# Substitutions in a minibinder against 5-hydroxyisourate hydrolase

The binder covers a surface of 5-hydroxyisourate hydrolase made of β-strands and their flanking loops. The strands present leucine, proline and histidine side chains, bordered by a loop rich in threonine and glycine and by a C-terminal tail bearing a tyrosine.

Target sequence: MSRSHITTHVLDTGTGRPAVGVSARLDRQTPDGWQEVAEGTTDDDGRITSLGPEALEAGTYRIDFETGSYFAAANTETFFPSVSLIFELTDPAQHYHVPLLISPFAYSTYRGS

The 68-residue binder meets this surface with two helices and a terminal loop.

Starting sequence: SLFERQYEALMATLPKNLKRFGANFRKRKREAGELKEEDAGTEETKAEIMREFPAMVRRFFEDEMFNQ

Predicted complex (target, then binder):
């Protein structure tokens, strides 16, 4: 029932399956740099639904996905050692879903619901 | 609709390199006993791969918009 304020979902477009076991770290920007909010790993559906608290303050956030390790475990070369997405949480009353579609030499993201 | 516009925008940005997807599709089918070696290079198998890639992306996108 409950989910974190920020959630994500990762699809491996090469396999056509959810990207399982991708580690991610959520940080919030502060005057002193980035401060860790949470860590998580994608589940069997490629989702992280518990990535920090259920309610966050407005601010600038960053999700770092360890996609290089994911591909390395599959013995697959990639151009990207990781993927970092920086986004604005401007309205704390809204949910923020940040999905990621990955392949070894390209990725795409958009704001989900 | 907003959903369809967003989906079309996503599809326009995705790489159209289907070699890796096709290879993984064939591997899964072989491992499941659903693809004979003689059928791996057929036009029917290639057509199935061409249909399955966009369908897979659409299912993912729909899940993100309605079930996240």

All structures and binding outcomes here are computed predictions, with no affinity measurements behind them. Each round makes one substitution in the current lead, the best design so far, and is judged against it.

## Round 1: M56→R

Binder M56, in helix 2, rests against target L11 and G16. M56→R is expected to weaken binding greatly, and the starting design remains the current lead. No reliable bound model emerges, plausibly because arginine brings a charge to a spot suited to a nonpolar chain.

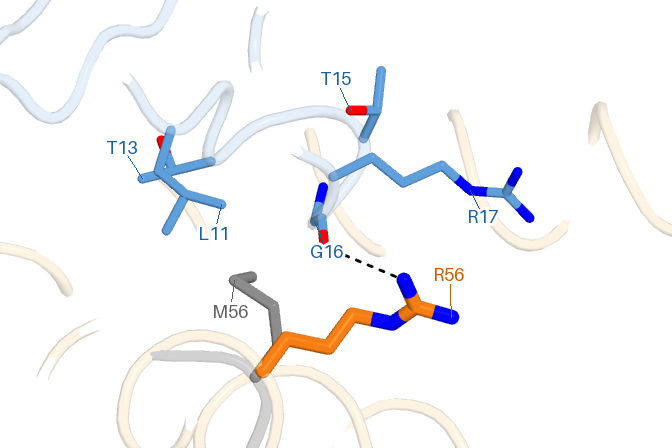
M56→R, with the old side chain in gray, the new one in orange, and target L11, T13, T15, G16 and R17 in blue. Only one of the repeated predictions is pictured each time, with dashes for its possible hydrogen bonds; some don't hold up in repeat predictions, and the text doesn't count them.

## Round 2: F60→Y

Binder F60, one turn along helix 2, nestles among target H9, V10, L11, P99 and L101. If F60→Y is made, the binder is predicted to bind far worse, so F60 stays. The variant cannot be placed on the target with confidence. Tyrosine adds only a hydroxyl, suggesting that this largely hydrophobic patch lacks the room or a hydrogen-bond partner for it.

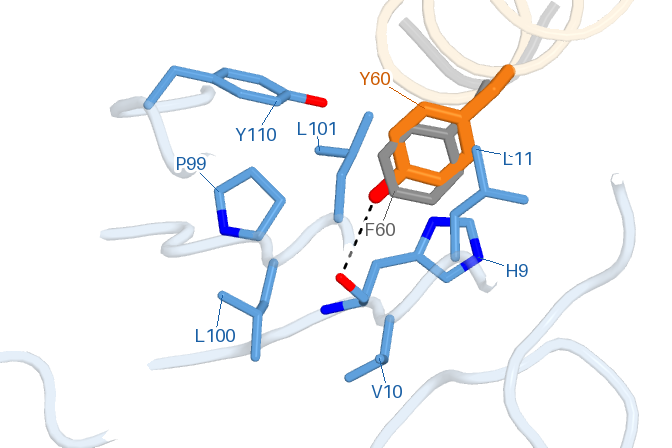
F60→Y among target H9, V10, L11, P99 and L101.

## Round 3: F60→H

Histidine now replaces the same binder ring, which lies over target L11, P99 and L101. In the prediction, F60→H hurts binding severely and is set aside. Again the bound arrangement is uncertain. A flat ring alone appears insufficient, since both replacements bring polar atoms to a patch that probably prefers hydrocarbon.

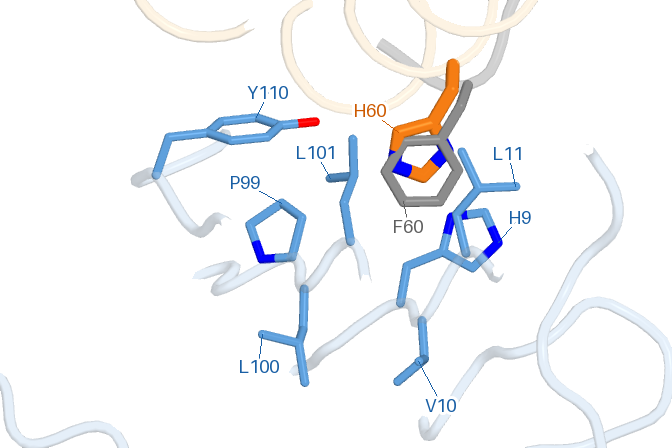
F60→H among target H9, V10, L11, P99 and L101.

## Round 4: R20→V

Binder R20, in helix 1, forms a salt bridge with target D12 and touches target G14. R20→V is expected to improve binding, and the variant becomes the current lead.

Valine contacts target G14 and P104, while binder N17 gains a hydrogen bond to target T13 and contact with target S103. The salt bridge goes, as do some other contacts, including that of binder P15 with target A106. A compact side chain may let the helix settle better against the target's loops.

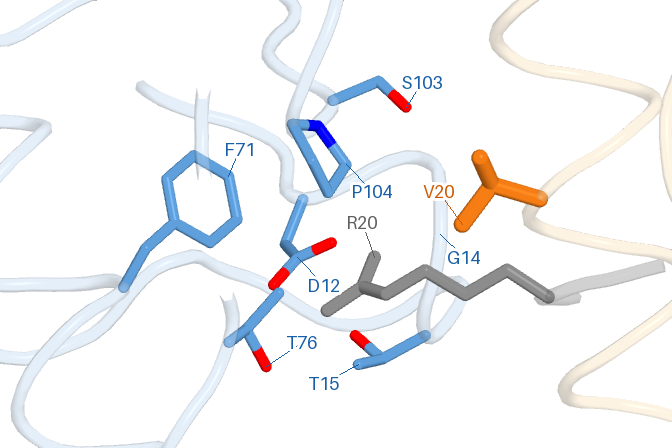
R20→V near target D12, G14, S103 and P104.

## Round 5: E64→M

Binder E64, in the terminal loop, hydrogen-bonds to target H9 and H97, touches target P99 and Y110, and pairs its backbone with that of target S113. With E64→M, the binder is predicted to bind much worse, and the current lead stands. There is no trustworthy complex to inspect, but a bulky nonpolar chain may fit poorly beside the histidines' polar nitrogens.

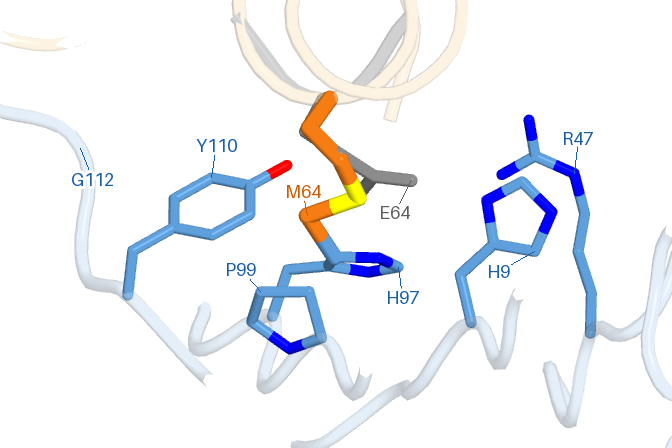
E64→M near target H9, H97, P99 and Y110.

## Round 6: E64→P

Proline replaces the same binder glutamate, the partner of target H9 and H97. As modelled, E64→P neither helps nor hurts binding appreciably, and it is not carried forward. Proline makes no lasting contact with the target, but binder D63 now hydrogen-bonds to target H9, and the backbone of binder M65 to target R3. These neighbors may make up for the lost bonds.

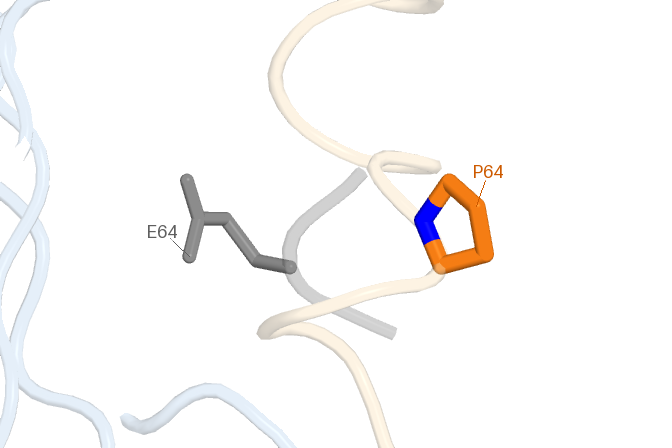
E64→P, with the old binder superimposed on the new pose and no target residue near enough to show.

## Round 7: N17→Q

Binder N17, in helix 1, hydrogen-bonds to target T13 and lies against target S103. N17→Q is expected to weaken binding, so asparagine stays. Glutamine touches target T13 and A106 without forming the hydrogen bond. Binder V20 also loses target P104, and binder E64 its backbone bond to target S113. In this design, the extra methylene may carry the amide out of position.

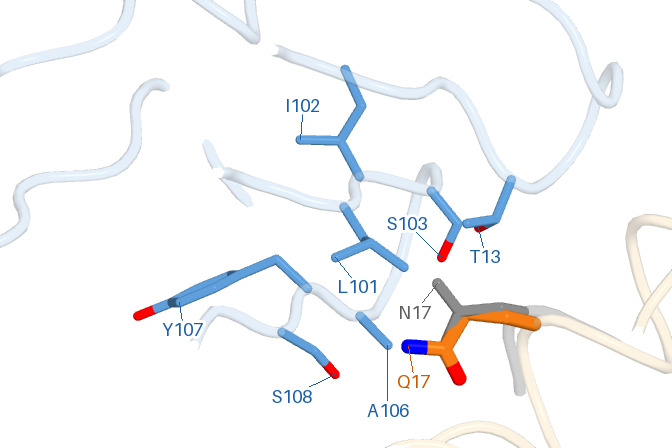
N17→Q near target T13, S103 and A106.

## Round 8: E64→N

Binder E64 still bonds to target H9 and H97, beside target P99 and Y110. If E64→N is made, the binder is predicted to bind far better, and this variant becomes the current lead.

Asparagine retains the histidine hydrogen bonds, the contact with target P99 and the backbone bond to target S113, while giving up target Y110. No added contact explains so large a gain. A short, neutral amide may satisfy the same partners without the cost of partly burying a charge.

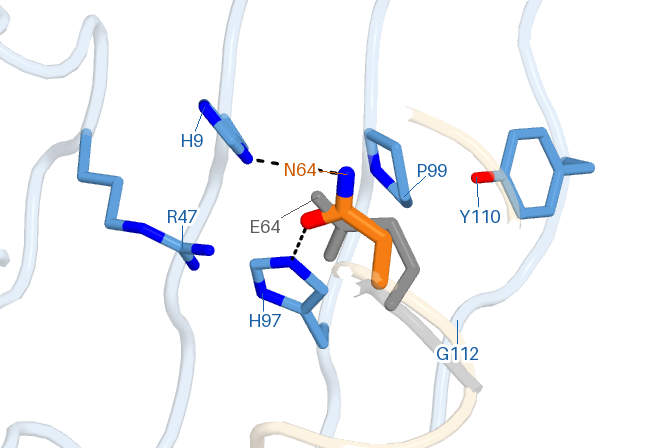
E64→N near target H9, H97, P99 and Y110.

## Round 9: F61→V

Binder F61, in helix 2, leans on target Y110. F61→V hurts computed binding badly and is dropped. Valine only grazes the tyrosine, and binder M65 loses contact with it, although binder Q6 gains one. The short, branched side chain probably cannot supply the reach and broad face of an aromatic ring.

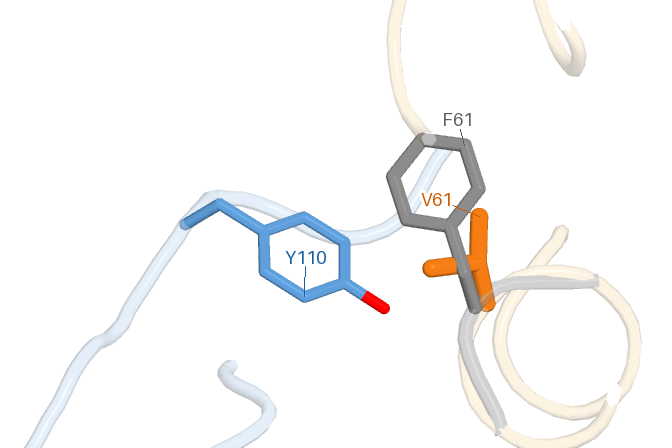
F61→V beside target Y110.

## Round 10: L14→S

Binder L14, in helix 1, makes a hydrophobic contact with target L101. L14→S is expected to weaken binding sharply, leaving the current lead in place. Serine merely brushes target F105, binder K16 moves from target A106 to F105, and binder N17 loses its hold on target T13. Without the leucine pairing, the helix seems to shift on the target.

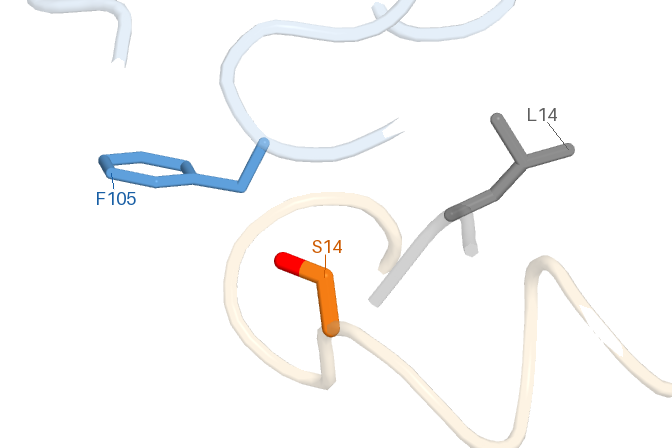
L14→S beside target F105, with the old binder superimposed on the new pose.

## Round 11: N64→I

Binder N64 hydrogen-bonds to target H9 and H97 and touches target P99. With N64→I, the binder is predicted to bind far worse, so N64 is retained. No dependable bound structure results. As with methionine, a sizeable hydrophobic group probably suits the histidines poorly. Proline may have escaped this penalty by staying clear of the target while neighboring residues made new bonds.

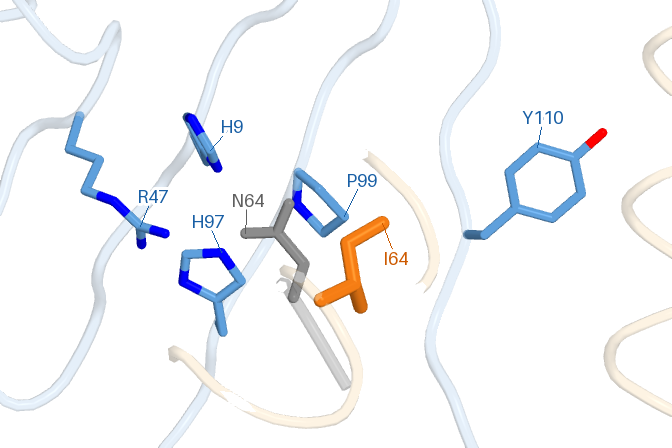
N64→I near target H9, H97 and P99.

## Round 12: Q68→H

Q68, the binder's C-terminal residue, hydrogen-bonds to target H97 and touches target S113. Q68→H makes little difference to predicted binding and is not adopted. Histidine still touches both residues, but exchanges the bond to target H97 for one to the backbone of target S113, while its own backbone bonds to target R3. The trade appears roughly even.

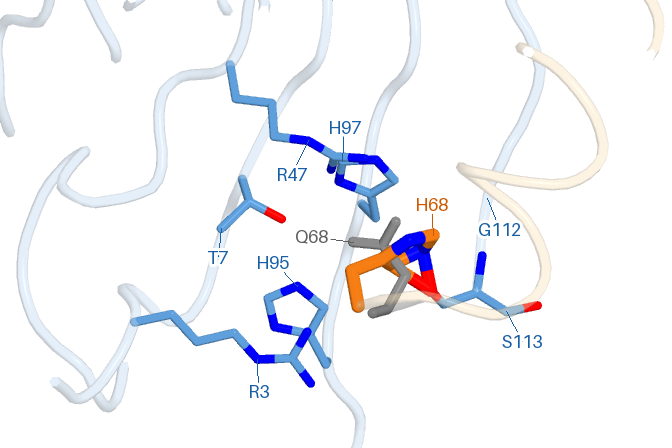
Q68→H near target R3, H97 and S113.

## Round 13: N17→Q

This substitution recurs in a binder that now carries N64, with binder N17 still bonded to target T13 and touching target S103. Here N17→Q is expected to leave binding about as it is, and the current lead is unchanged.

Glutamine keeps the hydrogen bond this time and touches target S103 and A106, although binder L14 loses target L101. The contrast with round 7 suggests that the longer amide is tolerated when the surrounding structure lets it bond to target T13.

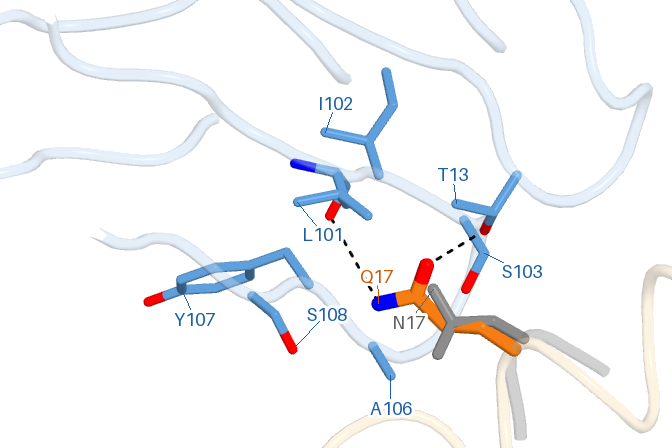
N17→Q near target T13, L101, S103 and A106.

## Round 14: K16→I

Binder K16, in helix 1, sits against target A106. If K16→I is made, the binder is predicted to bind about equally well, and lysine stays. Isoleucine preserves the contact, and binder V20 regains target G14. The alanine probably needs only some neighboring hydrocarbon, which either side chain supplies.

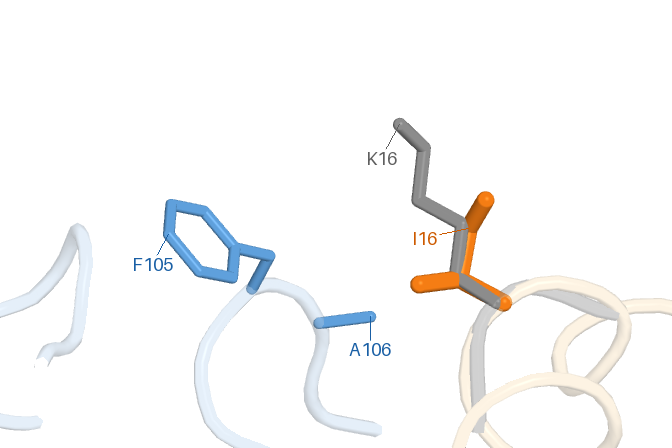
K16→I beside target F105 and A106.

## Round 15: D63→E

Binder D63, at the end of helix 2, makes only glancing contact with target R47. D63→E neither helps nor hurts modelled binding noticeably and is not kept. The longer glutamate forms a salt bridge with that arginine. Competition from water and the cost of ordering flexible side chains may offset the attraction.

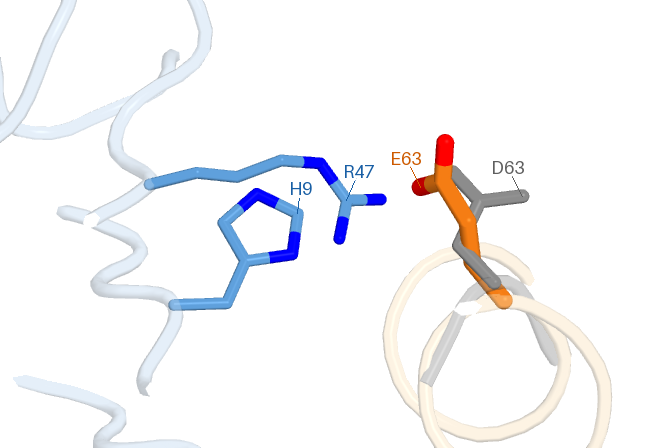
D63→E beside target H9 and R47.

## Round 16: P54→R

Binder P54 lies within helix 2 and has no persistent contact with the target. P54→R is expected to improve binding, and the variant becomes the current lead.

Arginine does not engage the target either, but the terminal loop's contacts change. Binder N64 gains a backbone hydrogen bond to target Y110, binder F66 meets that tyrosine, and binder M65 takes over the backbone pairing with target S113. Binder L10, meanwhile, loses target L101. Proline lacks the backbone NH used in helical hydrogen bonding, so replacing it may regularize helix 2 and reposition the loop beyond. Whether arginine itself matters is untested.

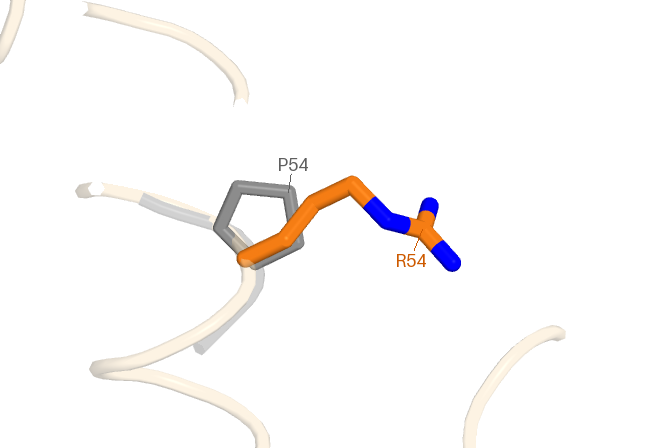
P54→R, with no target residue near enough to show.

## Round 17: L14→Y

Binder L14 still rests on target L101. With L14→Y, the binder is predicted to bind much worse, so leucine remains. Tyrosine lies against target S108 instead, and the binder's own T13 loses its hydrogen bond to that serine. Together with the serine variant, this suggests a need for a medium-sized hydrophobic side chain that fits against target L101.

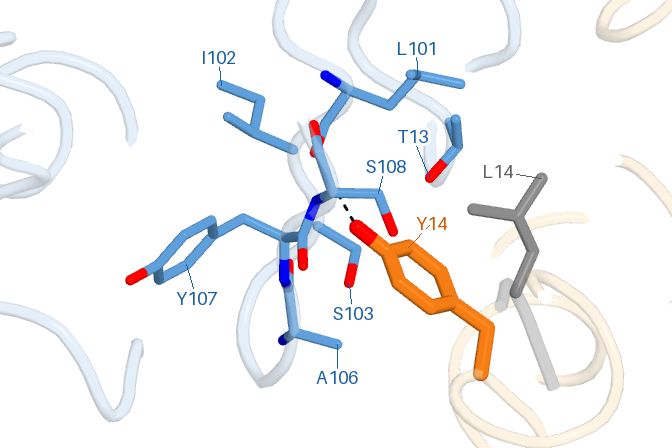
L14→Y near target L101, S103, A106 and S108.

## Round 18: M65→L

Binder M65, in the terminal loop, hydrogen-bonds to target S113 through its backbone. M65→L has essentially no effect on computed binding, and the current lead stands. Leucine makes the same bonds, probably because they depend on main-chain atoms common to both residues.

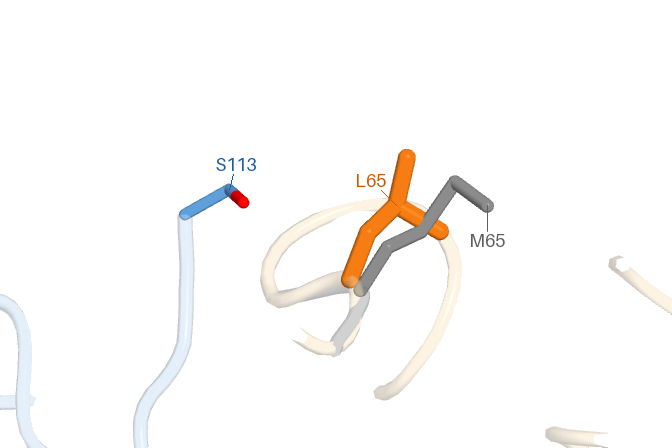
M65→L beside target S113.

## Round 19: F21→T

Binder F21, in helix 1, only skims target T13, G14 and G16. F21→T is expected to weaken binding greatly and is not carried forward. Threonine hydrogen-bonds to the backbone of target T13, but binder N17 loses its bond and contact with that residue, and binder K16 loses target A106. The ring's light contacts hardly explain so large a drop; its bulk may help support the binder's fold or orient helix 1.

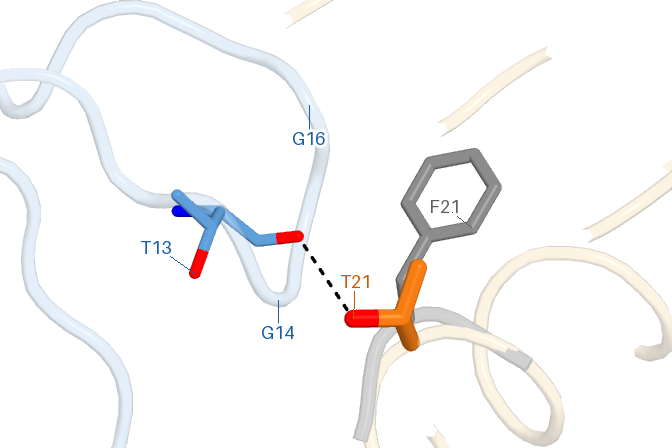
F21→T beside target T13, G14 and G16.

## The final design

The best design overall comes from round 16 and carries R20→V, E64→N and P54→R. It is predicted to bind far better than the starting design, and its interface is modelled with confidence.

Final sequence: SLFERQYEALMATLPKNLKVFGANFRKRKREAGELKEEDAGTEETKAEIMREFRAMVRRFFEDNMFNQ

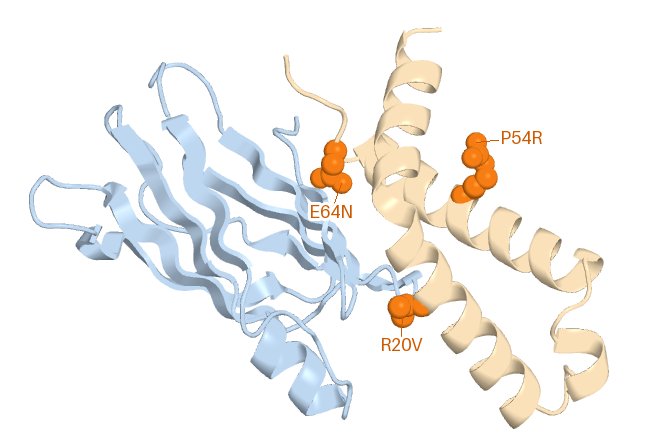
The final complex, with the target in pale blue, the binder in pale orange, and the side chains from R20→V, P54→R and E64→N as orange spheres.

## What this target wants from a binder

The predictions favor a hydrophobic center, with binder F60 over target H9, L11, P99 and L101, binder M56 against target L11, binder L14 against target L101, and binder F61 against target Y110. They disfavor a polar ring at binder position 60, arginine at 56, serine or tyrosine at 14, and shrinking F61 to valine. They also favor keeping binder F21, despite its slight contact with the target.

Around that center, the predictions favor short, neutral amides: binder N64 for target H9 and H97, and binder N17 for target T13. Bulky aliphatic residues at position 64 fare very poorly, and glutamine at 17 is at best neutral. Compact valine is preferred to arginine at binder position 20, and arginine to proline at 54, probably for the sake of the helix. The substitutions tried at binder positions 16, 63, 65 and 68 change little. Overall, predicted binding appears to depend more on side-chain fit and backbone placement than on an added salt bridge or hydrogen bond.